Student: How does a binder grip a mostly helical surface where greasy side chains lie among amides and charges? It has to cover the nonpolar parts while finding partners for the polar groups it takes away from water. The target here is a bacterial nucleotidyltransferase: MRRETERLQDIWEAISAIERYANQGRQAFDEQELIQVWIVHHLQIIGEAANSLSNELRNQYSQVPWPQIIAFRNILVHEYFRISLNLVWAIVENNLPPLKVTVERMLQELEQE

The starting binder is a nanobody: DVQLVESGGGLVQPGGSLRLSCAASGFTSSIKIMGWFRQAPGKEREFIGGIELSGNKPYYAVSVKGRFTISRDNSKNTLYLQMNSLRPEDTAVYYCAAGKAFLWSPNPDYDYWGQGTLVTVSS

Computed backbone of the complex, before any changes:
Amino acid sequence: MRRETERLQDIWEAISAIERYANQGRQAFDEQELIQVWIVHHLQIIGEAANSLSNELRNQYSQVPWPQIIAFRNILVHEYFRISLNLVWAIVENNLPPLKVTVERMLQELEQE
Amino acid sequence: DVQLVESGGGLVQPGGSLRLSCAASGFTSSIKIMGWFRQAPGKEREFIGGIELSGNKPYYAVSVKGRFTISRDNSKNTLYLQMNSLRPEDTAVYYCAAGKAFLWSPNPDYDYWGQGTLVTVSS
């Protein structure tokens, strides 16, 4: 339980780190390799932390596509230069916001138990 | 049966505001999320934002944050989309959707969809 809280905090912090540069927009992302590397690095952190959660916790929050998040991290680690920038940005644009809201609720619910 | 019915679309001038509604019925306990999408002519469907049914904190696609607001009335099982400072580029069919989970993909596809409501922003 406390180990899982730490992993959820890792996810939350990684999303927040991505947001700092994603807020500069798609053009900044396309043009700046440092932003690209920063975002990809933190997506890997998210996948690693998600992989460390118990099956029980992941099943309890099935609205999160845990298997897809973990699989994406494996692709980033092994095939970084083959990843489409369009795909990375779509994850940031559309999929990180709901993940952040769910992780915040998970942290709150674990504290109340 | 799960049903989603959008309403509130119409013609509005640039700079105007419009509020869309999505009446939901027939939800099972496995449905955990609702959201708004739009599709302009000739373009791919675009995610706008959503909300978890067990919480009340909405989330938004990065590109629309700030102009659009999502809210839900739990007593009426209705999802709203408040759109402000509308632009001609916001012209699209707007869809309400619901599902068991969001997807980790560029084309999020939910389990259930409404018929859509047309919003036209034109002078």

Tutor: The structures are models, so every effect on binding is a prediction rather than a measurement. Numbering runs sequentially along each chain, with no antibody scheme.

Student: Does L103I, in the binder's CDR3 loop, give stronger binding than the start?

Tutor: No, predicted binding is about the same, so Leu103 stays. Either residue hydrogen-bonds to the target's Asn95 through its backbone, and moving the side chain's branch point leaves that bond intact.

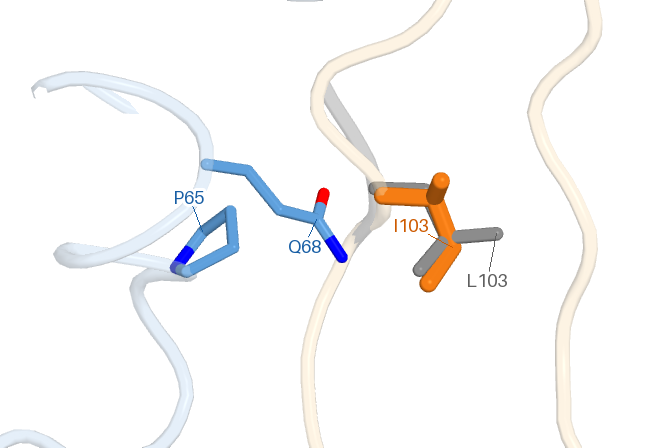
L103I beside target Pro65 and Gln68, with the old side chain gray, the new one orange and target residues blue. These views use one predicted model apiece and draw its polar contacts as dashes; the description keeps to bonds found in a majority of the models.

Student: How would you characterise K32E, Y59A and A101D together?

Tutor: Very unfavourable: predicted binding suffers greatly, and the changes are dropped. Binder Lys32 in CDR1 and Ala101 in CDR3 rest against target Gln63, while Tyr59 in CDR2 covers target Pro97, Pro98 and Val101. The variant cannot be placed reliably. Removing the ring or putting acids near Gln63 could be costly, but this step cannot separate them.

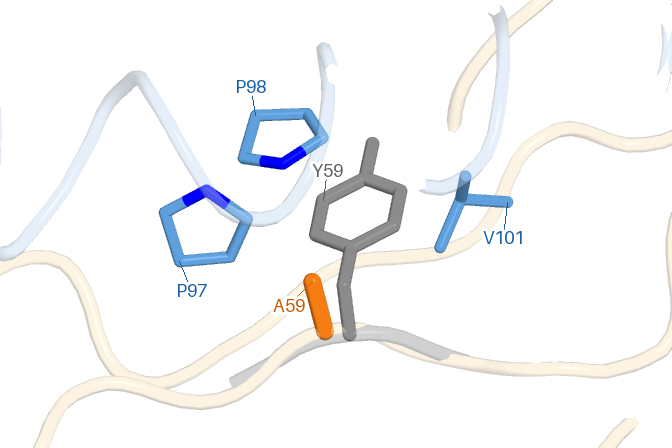
Y59A laid onto the earlier design's pose, with target Pro97, Pro98 and Val101.

Student: Rate S54Y: helps, hurts, or neutral?

Tutor: It hurts predicted binding, so serine stays. Ser54, in CDR2, hydrogen-bonds to target Arg105, whereas the tyrosine variant has no dependable pose. Tyrosine also has a hydroxyl, but carries it on a ring that may be too bulky here.

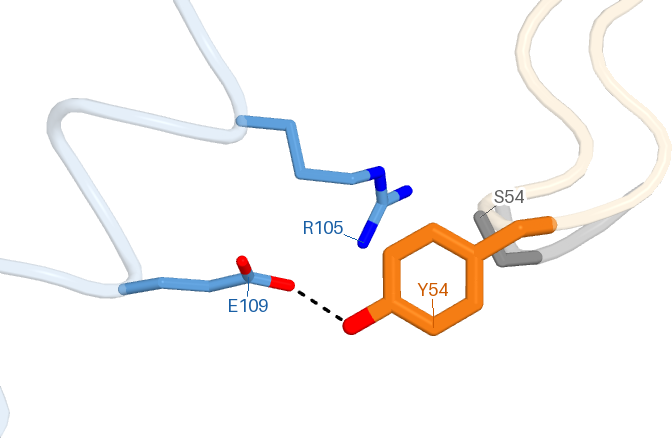
S54Y with target Arg105 and Glu109.

Student: What's the verdict on S105G in the binder?

Tutor: Favourable: predicted binding improves greatly, making this the best design so far. Both serine and glycine at this CDR3 position bond through the backbone to target Asn95, so the contacts don't explain the gain. Glycine lacks a side chain and allows unusual backbone angles, which may let the loop settle with less crowding or strain.

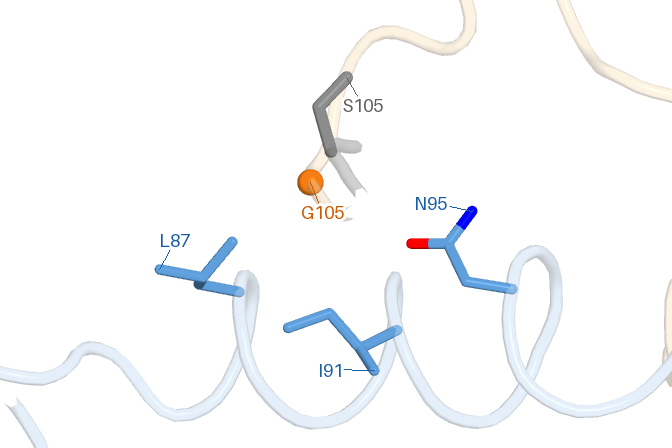
S105G with target Leu87, Ile91 and Asn95.

Student: Does G105R strengthen binding over that design?

Tutor: No, predicted binding weakens sharply, and glycine is kept. With binder Gly105 the backbone bonds to target Asn95; with arginine, no trustworthy arrangement emerges. A long, charged side chain plausibly fits poorly where even serine is disfavoured.

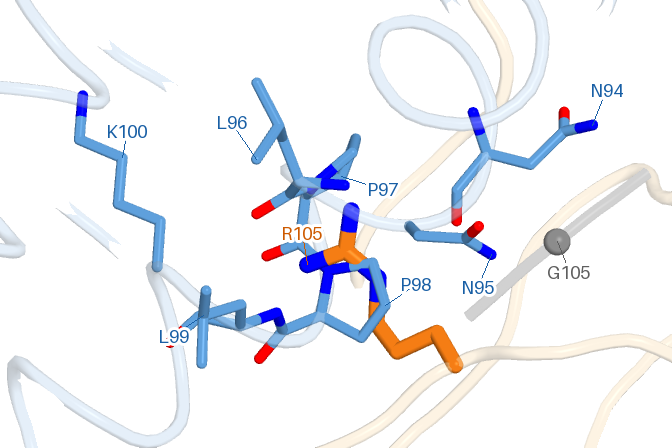
G105R laid onto the earlier design's pose, with the target stretch from Asn94 to Lys100.

Student: What effect does F102S have?

Tutor: A strongly unfavourable one on modelled binding, so Phe102 stays. This CDR3 residue nestles against target Gln63, Val64, Pro65, Pro98 and Leu99, and its backbone hydrogen-bonds to that of Gln63. The serine variant's placement is uncertain. Serine could make the same backbone bond, so the likely loss is the nonpolar ring spanning the target's loop and helix.

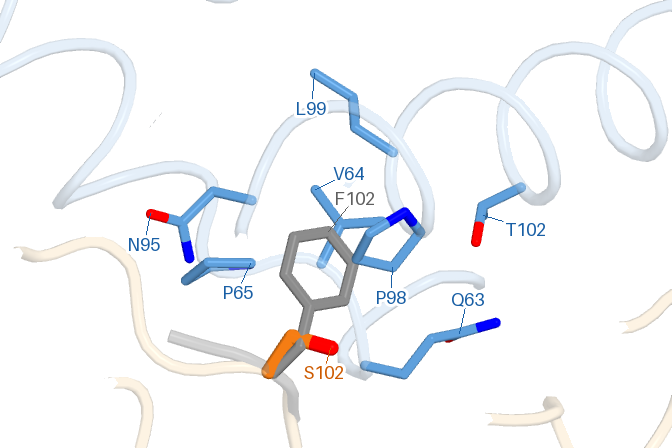
F102S with target residues including Gln63, Val64, Pro65, Pro98 and Leu99.

Student: Does L103A help, hurt, or do neither?

Tutor: It helps in the prediction, and Ala103 joins Gly105 in the best design so far. The backbone bond to target Asn95 persists, so the contacts offer no direct reason. Perhaps leucine's extra carbons earn nothing at the interface and are awkward for the loop to accommodate.

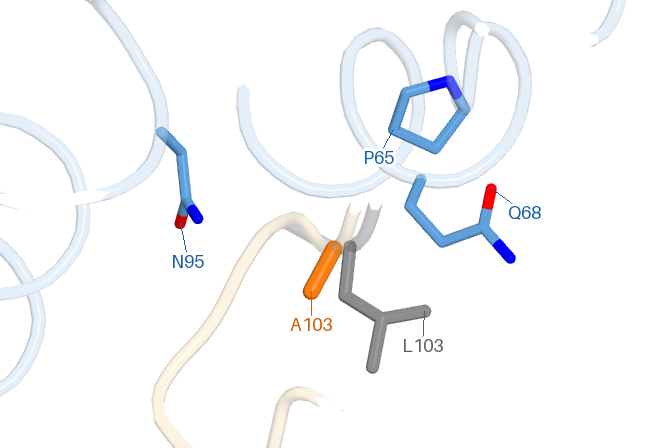
L103A with target Pro65, Gln68 and Asn95.

Student: What's the verdict on E52R, S54T and K57R, all in CDR2?

Tutor: Unfavourable, with much weaker predicted binding; none is kept. Binder Glu52 packs against and hydrogen-bonds to target Gln63 and Thr102, and forms a salt bridge with target Arg105, which binder Ser54 also bonds to. Binder Lys57 touches target Val101 and pairs with Glu104. The variant has no reliable pose. Facing Arg105 with another arginine suggests repulsion, though any of the changes could contribute.

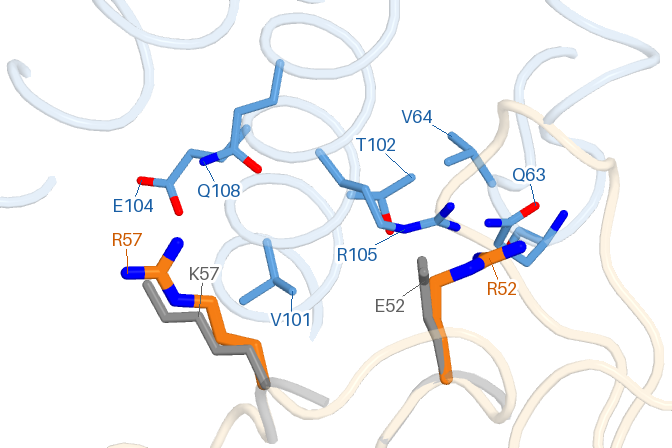
E52R and K57R laid onto the earlier design's pose, with target residues including Gln63, Val101, Thr102, Glu104 and Arg105.

Student: Does Y59R bring stronger binding?

Tutor: No, computed binding is far weaker, and tyrosine remains. Binder Tyr59 lies on target Pro97, Pro98 and Val101, while the arginine variant cannot be positioned with confidence. Proline rings and valine offer a hydrocarbon surface that probably suits an aromatic face better than a flexible, charged chain.

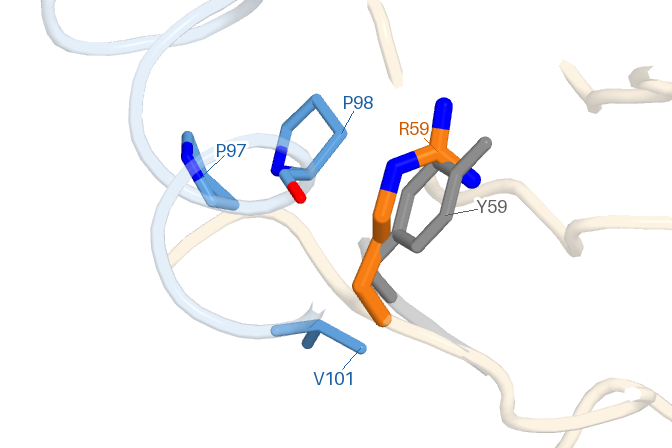
Y59R with target Pro97, Pro98 and Val101.

Student: How would you describe the effect of A103I?

Tutor: Unfavourable: predicted binding suffers, so binder Ala103 stays. The backbone bond to target Asn95 again survives and doesn't explain the difference. The ranking is consistent, though: isoleucine and leucine are about level, and alanine beats each, suggesting that smaller suits this position.

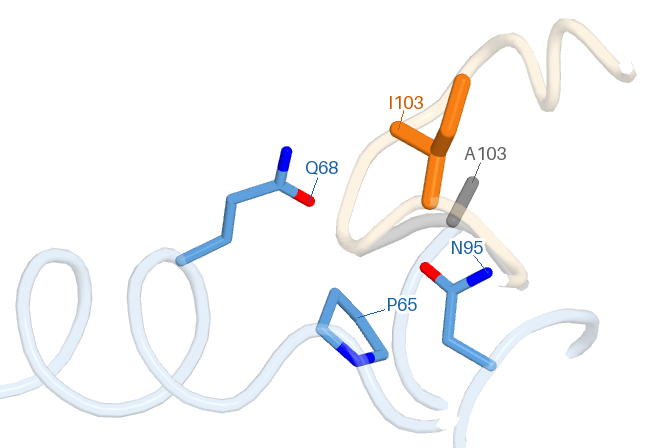
A103I with target Pro65, Gln68 and Asn95.

Student: Rate G55S: helpful, harmful, or neutral?

Tutor: Neutral, as modelled, and glycine is retained. Gly55 in CDR2 has no consistent target contact, and serine only grazes target Val101 and Arg105. Binder Glu52 shifts its packing from target Gln63 and Thr102 to Val101 and Arg105, and framework Glu46 comes near the target's similarly charged Glu93. These rearrangements have little net effect.

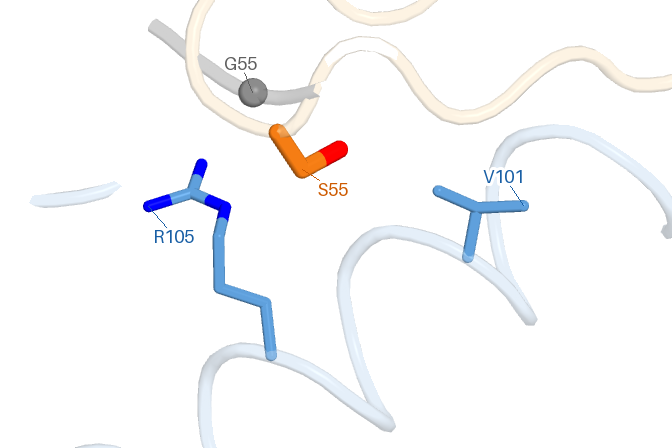
G55S with target Val101 and Arg105.

Student: What's the verdict on E52D, S54P and A101K together?

Tutor: Favourable: predicted binding improves, and all three enter the best design so far. The binder's shorter Asp52 keeps the salt bridge to target Arg105, gives up Gln63 and Thr102, and packs against Val101. Binder Pro54 leans on Arg105 in place of serine's hydrogen bond, and binder Lys101 touches target Gln63 as alanine does. In the framework, Glu46 approaches target Glu93 and Val62 stops packing against it. Proline may stiffen CDR2, but no single change can take the credit.

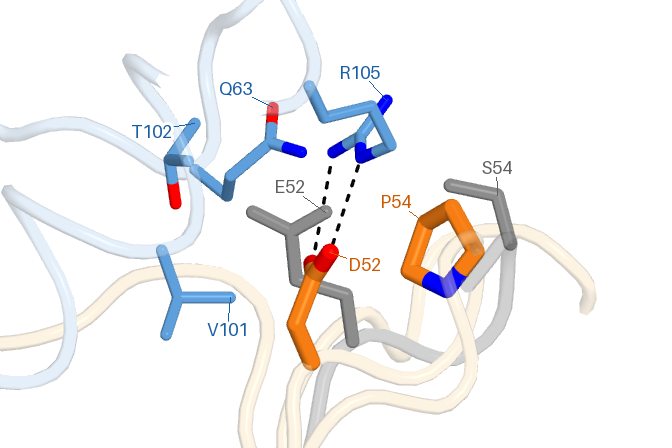
E52D and S54P with target Gln63, Val101, Thr102 and Arg105.

Student: Does P54W improve on that?

Tutor: No, binding is predicted to fall steeply, so binder Pro54 stays. Proline sits against target Arg105, but tryptophan lies on Pro97, Pro98 and Val101 instead. Binder Asp52 loses its salt bridge and its Val101 contact, and framework Ala61 leaves target Glu93. The large ring seems to find nonpolar surface at the expense of existing interactions.

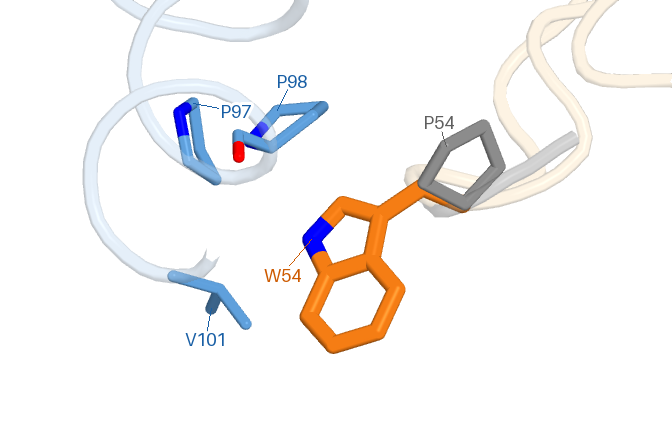
P54W, with the old binder laid onto the new pose, beside target Pro97, Pro98 and Val101.

Student: How would you characterise P54A?

Tutor: Neutral: modelled binding is essentially unaltered, and proline is kept. Alanine only brushes target Arg105. Binder Asp52 trades target Val101 for packing and a hydrogen bond with Gln63, and binder Val62 bonds backbone to backbone with target Glu93. Proline's ring therefore looks dispensable, which weakens the stiffening idea.

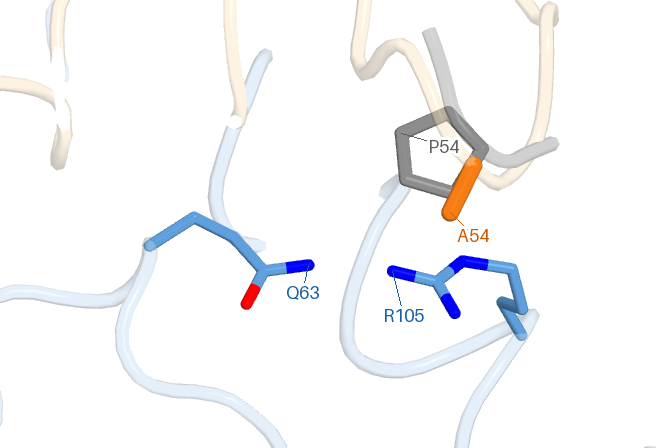
P54A with target Gln63 and Arg105.

Student: Does Y59K help, hurt, or leave things level?

Tutor: It hurts predicted binding badly and is set aside. Lysine makes no lasting contact where tyrosine covers target Pro97, Pro98 and Val101, and the pose shifts. Binder Lys101 gains contacts with target Ser62 and Pro65, and binder Trp104 with target Leu43, but binder Phe47 and Asp52 lose target Asn94 and Val101 respectively. The tyrosine may help set the nanobody's orientation.

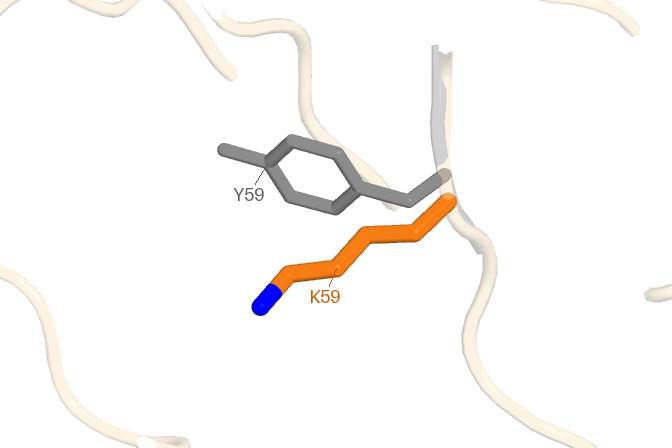
Y59K, with the old binder laid onto the new pose and no target residue near enough to draw.

Student: What's the verdict on P58M?

Tutor: Unfavourable, with far weaker binding expected, so Pro58 stays in CDR2. Either residue scarcely reaches target Val101, yet with methionine, binder Lys57 loses its salt bridge to target Glu104, binder Asp52 its packing on Val101, and binder Val62 its backbone bond to target Glu93. Proline probably holds the backbone in a shape that presents those neighbours.

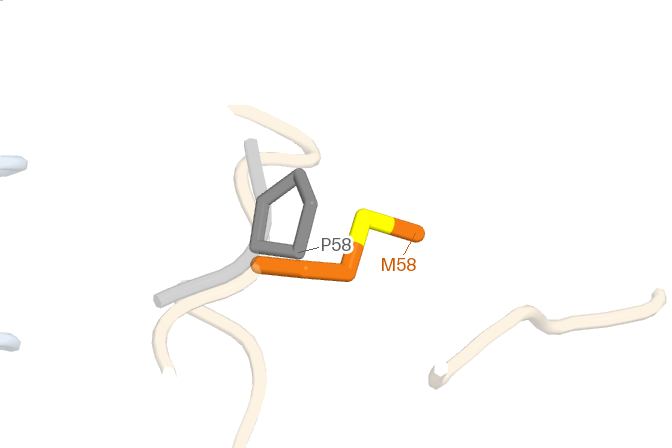
P58M, with no target residue near enough to draw.

Student: Does P54Y bind more strongly than the best design so far?

Tutor: No, predicted binding weakens greatly, and proline remains. Tyrosine still lies against target Arg105. Binder Lys32 gains a hydrogen bond to target Ser62, binder Asp52 moves from target Val101 to Gln63, and binder Val62 loses its backbone bond to target Glu93. That exchange hardly explains so large a drop, but each aromatic tried here fares poorly, pointing to bulk.

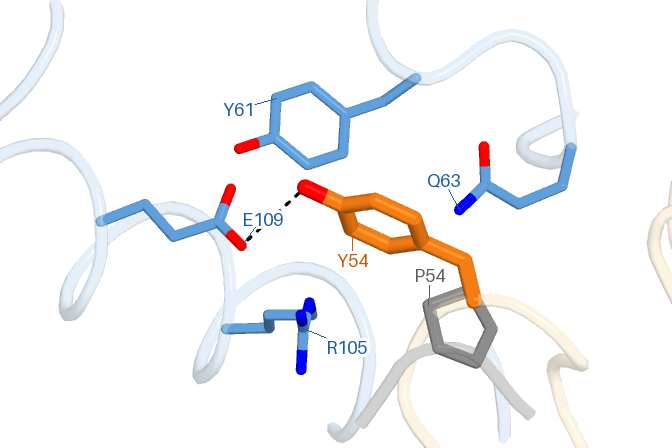
P54Y with target Tyr61, Gln63, Arg105 and Glu109.

Student: What effect does G105A have?

Tutor: An unfavourable one: computed binding suffers, so binder Gly105 stays. The backbone bond to target Asn95 holds, and binder Val62 even regains packing on target Glu93, so the contacts don't account for it. With serine, arginine and alanine all behind glycine, tight space or backbone geometry is the likely cause.

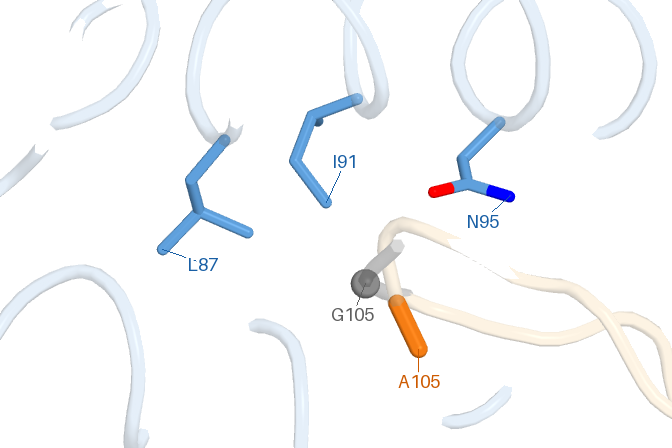
G105A with target Leu87, Ile91 and Asn95.

Student: Which design ranks highest overall?

Tutor: The one carrying E52D, S54P, A101K, L103A and S105G, which is predicted to bind far better than the start and has a confidently modelled interface: DVQLVESGGGLVQPGGSLRLSCAASGFTSSIKIMGWFRQAPGKEREFIGGIDLPGNKPYYAVSVKGRFTISRDNSKNTLYLQMNSLRPEDTAVYYCAAGKKFAWGPNPDYDYWGQGTLVTVSS

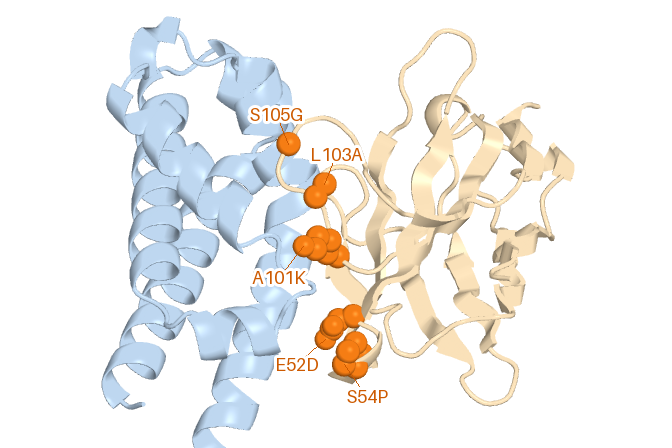
The final complex, with the target pale blue, the binder pale orange and side chains that differ from the start as orange spheres.

Student: So what does this target want from a binder?

Tutor: The predictions favour aromatic rings on its nonpolar surface: binder Tyr59 on target Pro97, Pro98 and Val101, and binder Phe102 between the target's Gln63 to Pro65 loop and the neighbouring helix. Binder Trp104 also lies against a broad patch including target Ile69, Phe72, Ile91 and Leu96, though no step tests it.

Around these, the favoured design pairs charges, binder Asp52 with target Arg105 and binder Lys57 with target Glu104, although neither is varied alone. Where CDR3's backbone meets target Asn95, the predictions prefer small residues, alanine at binder position 103 and glycine at 105. In CDR2 they favour proline at 58 and something compact, proline or alanine, at 54.

On the binder, they argue against removing the rings at 59 or 102, placing aromatics at 54, adding a side chain at 105 and, less certainly, reversing the charge at 52.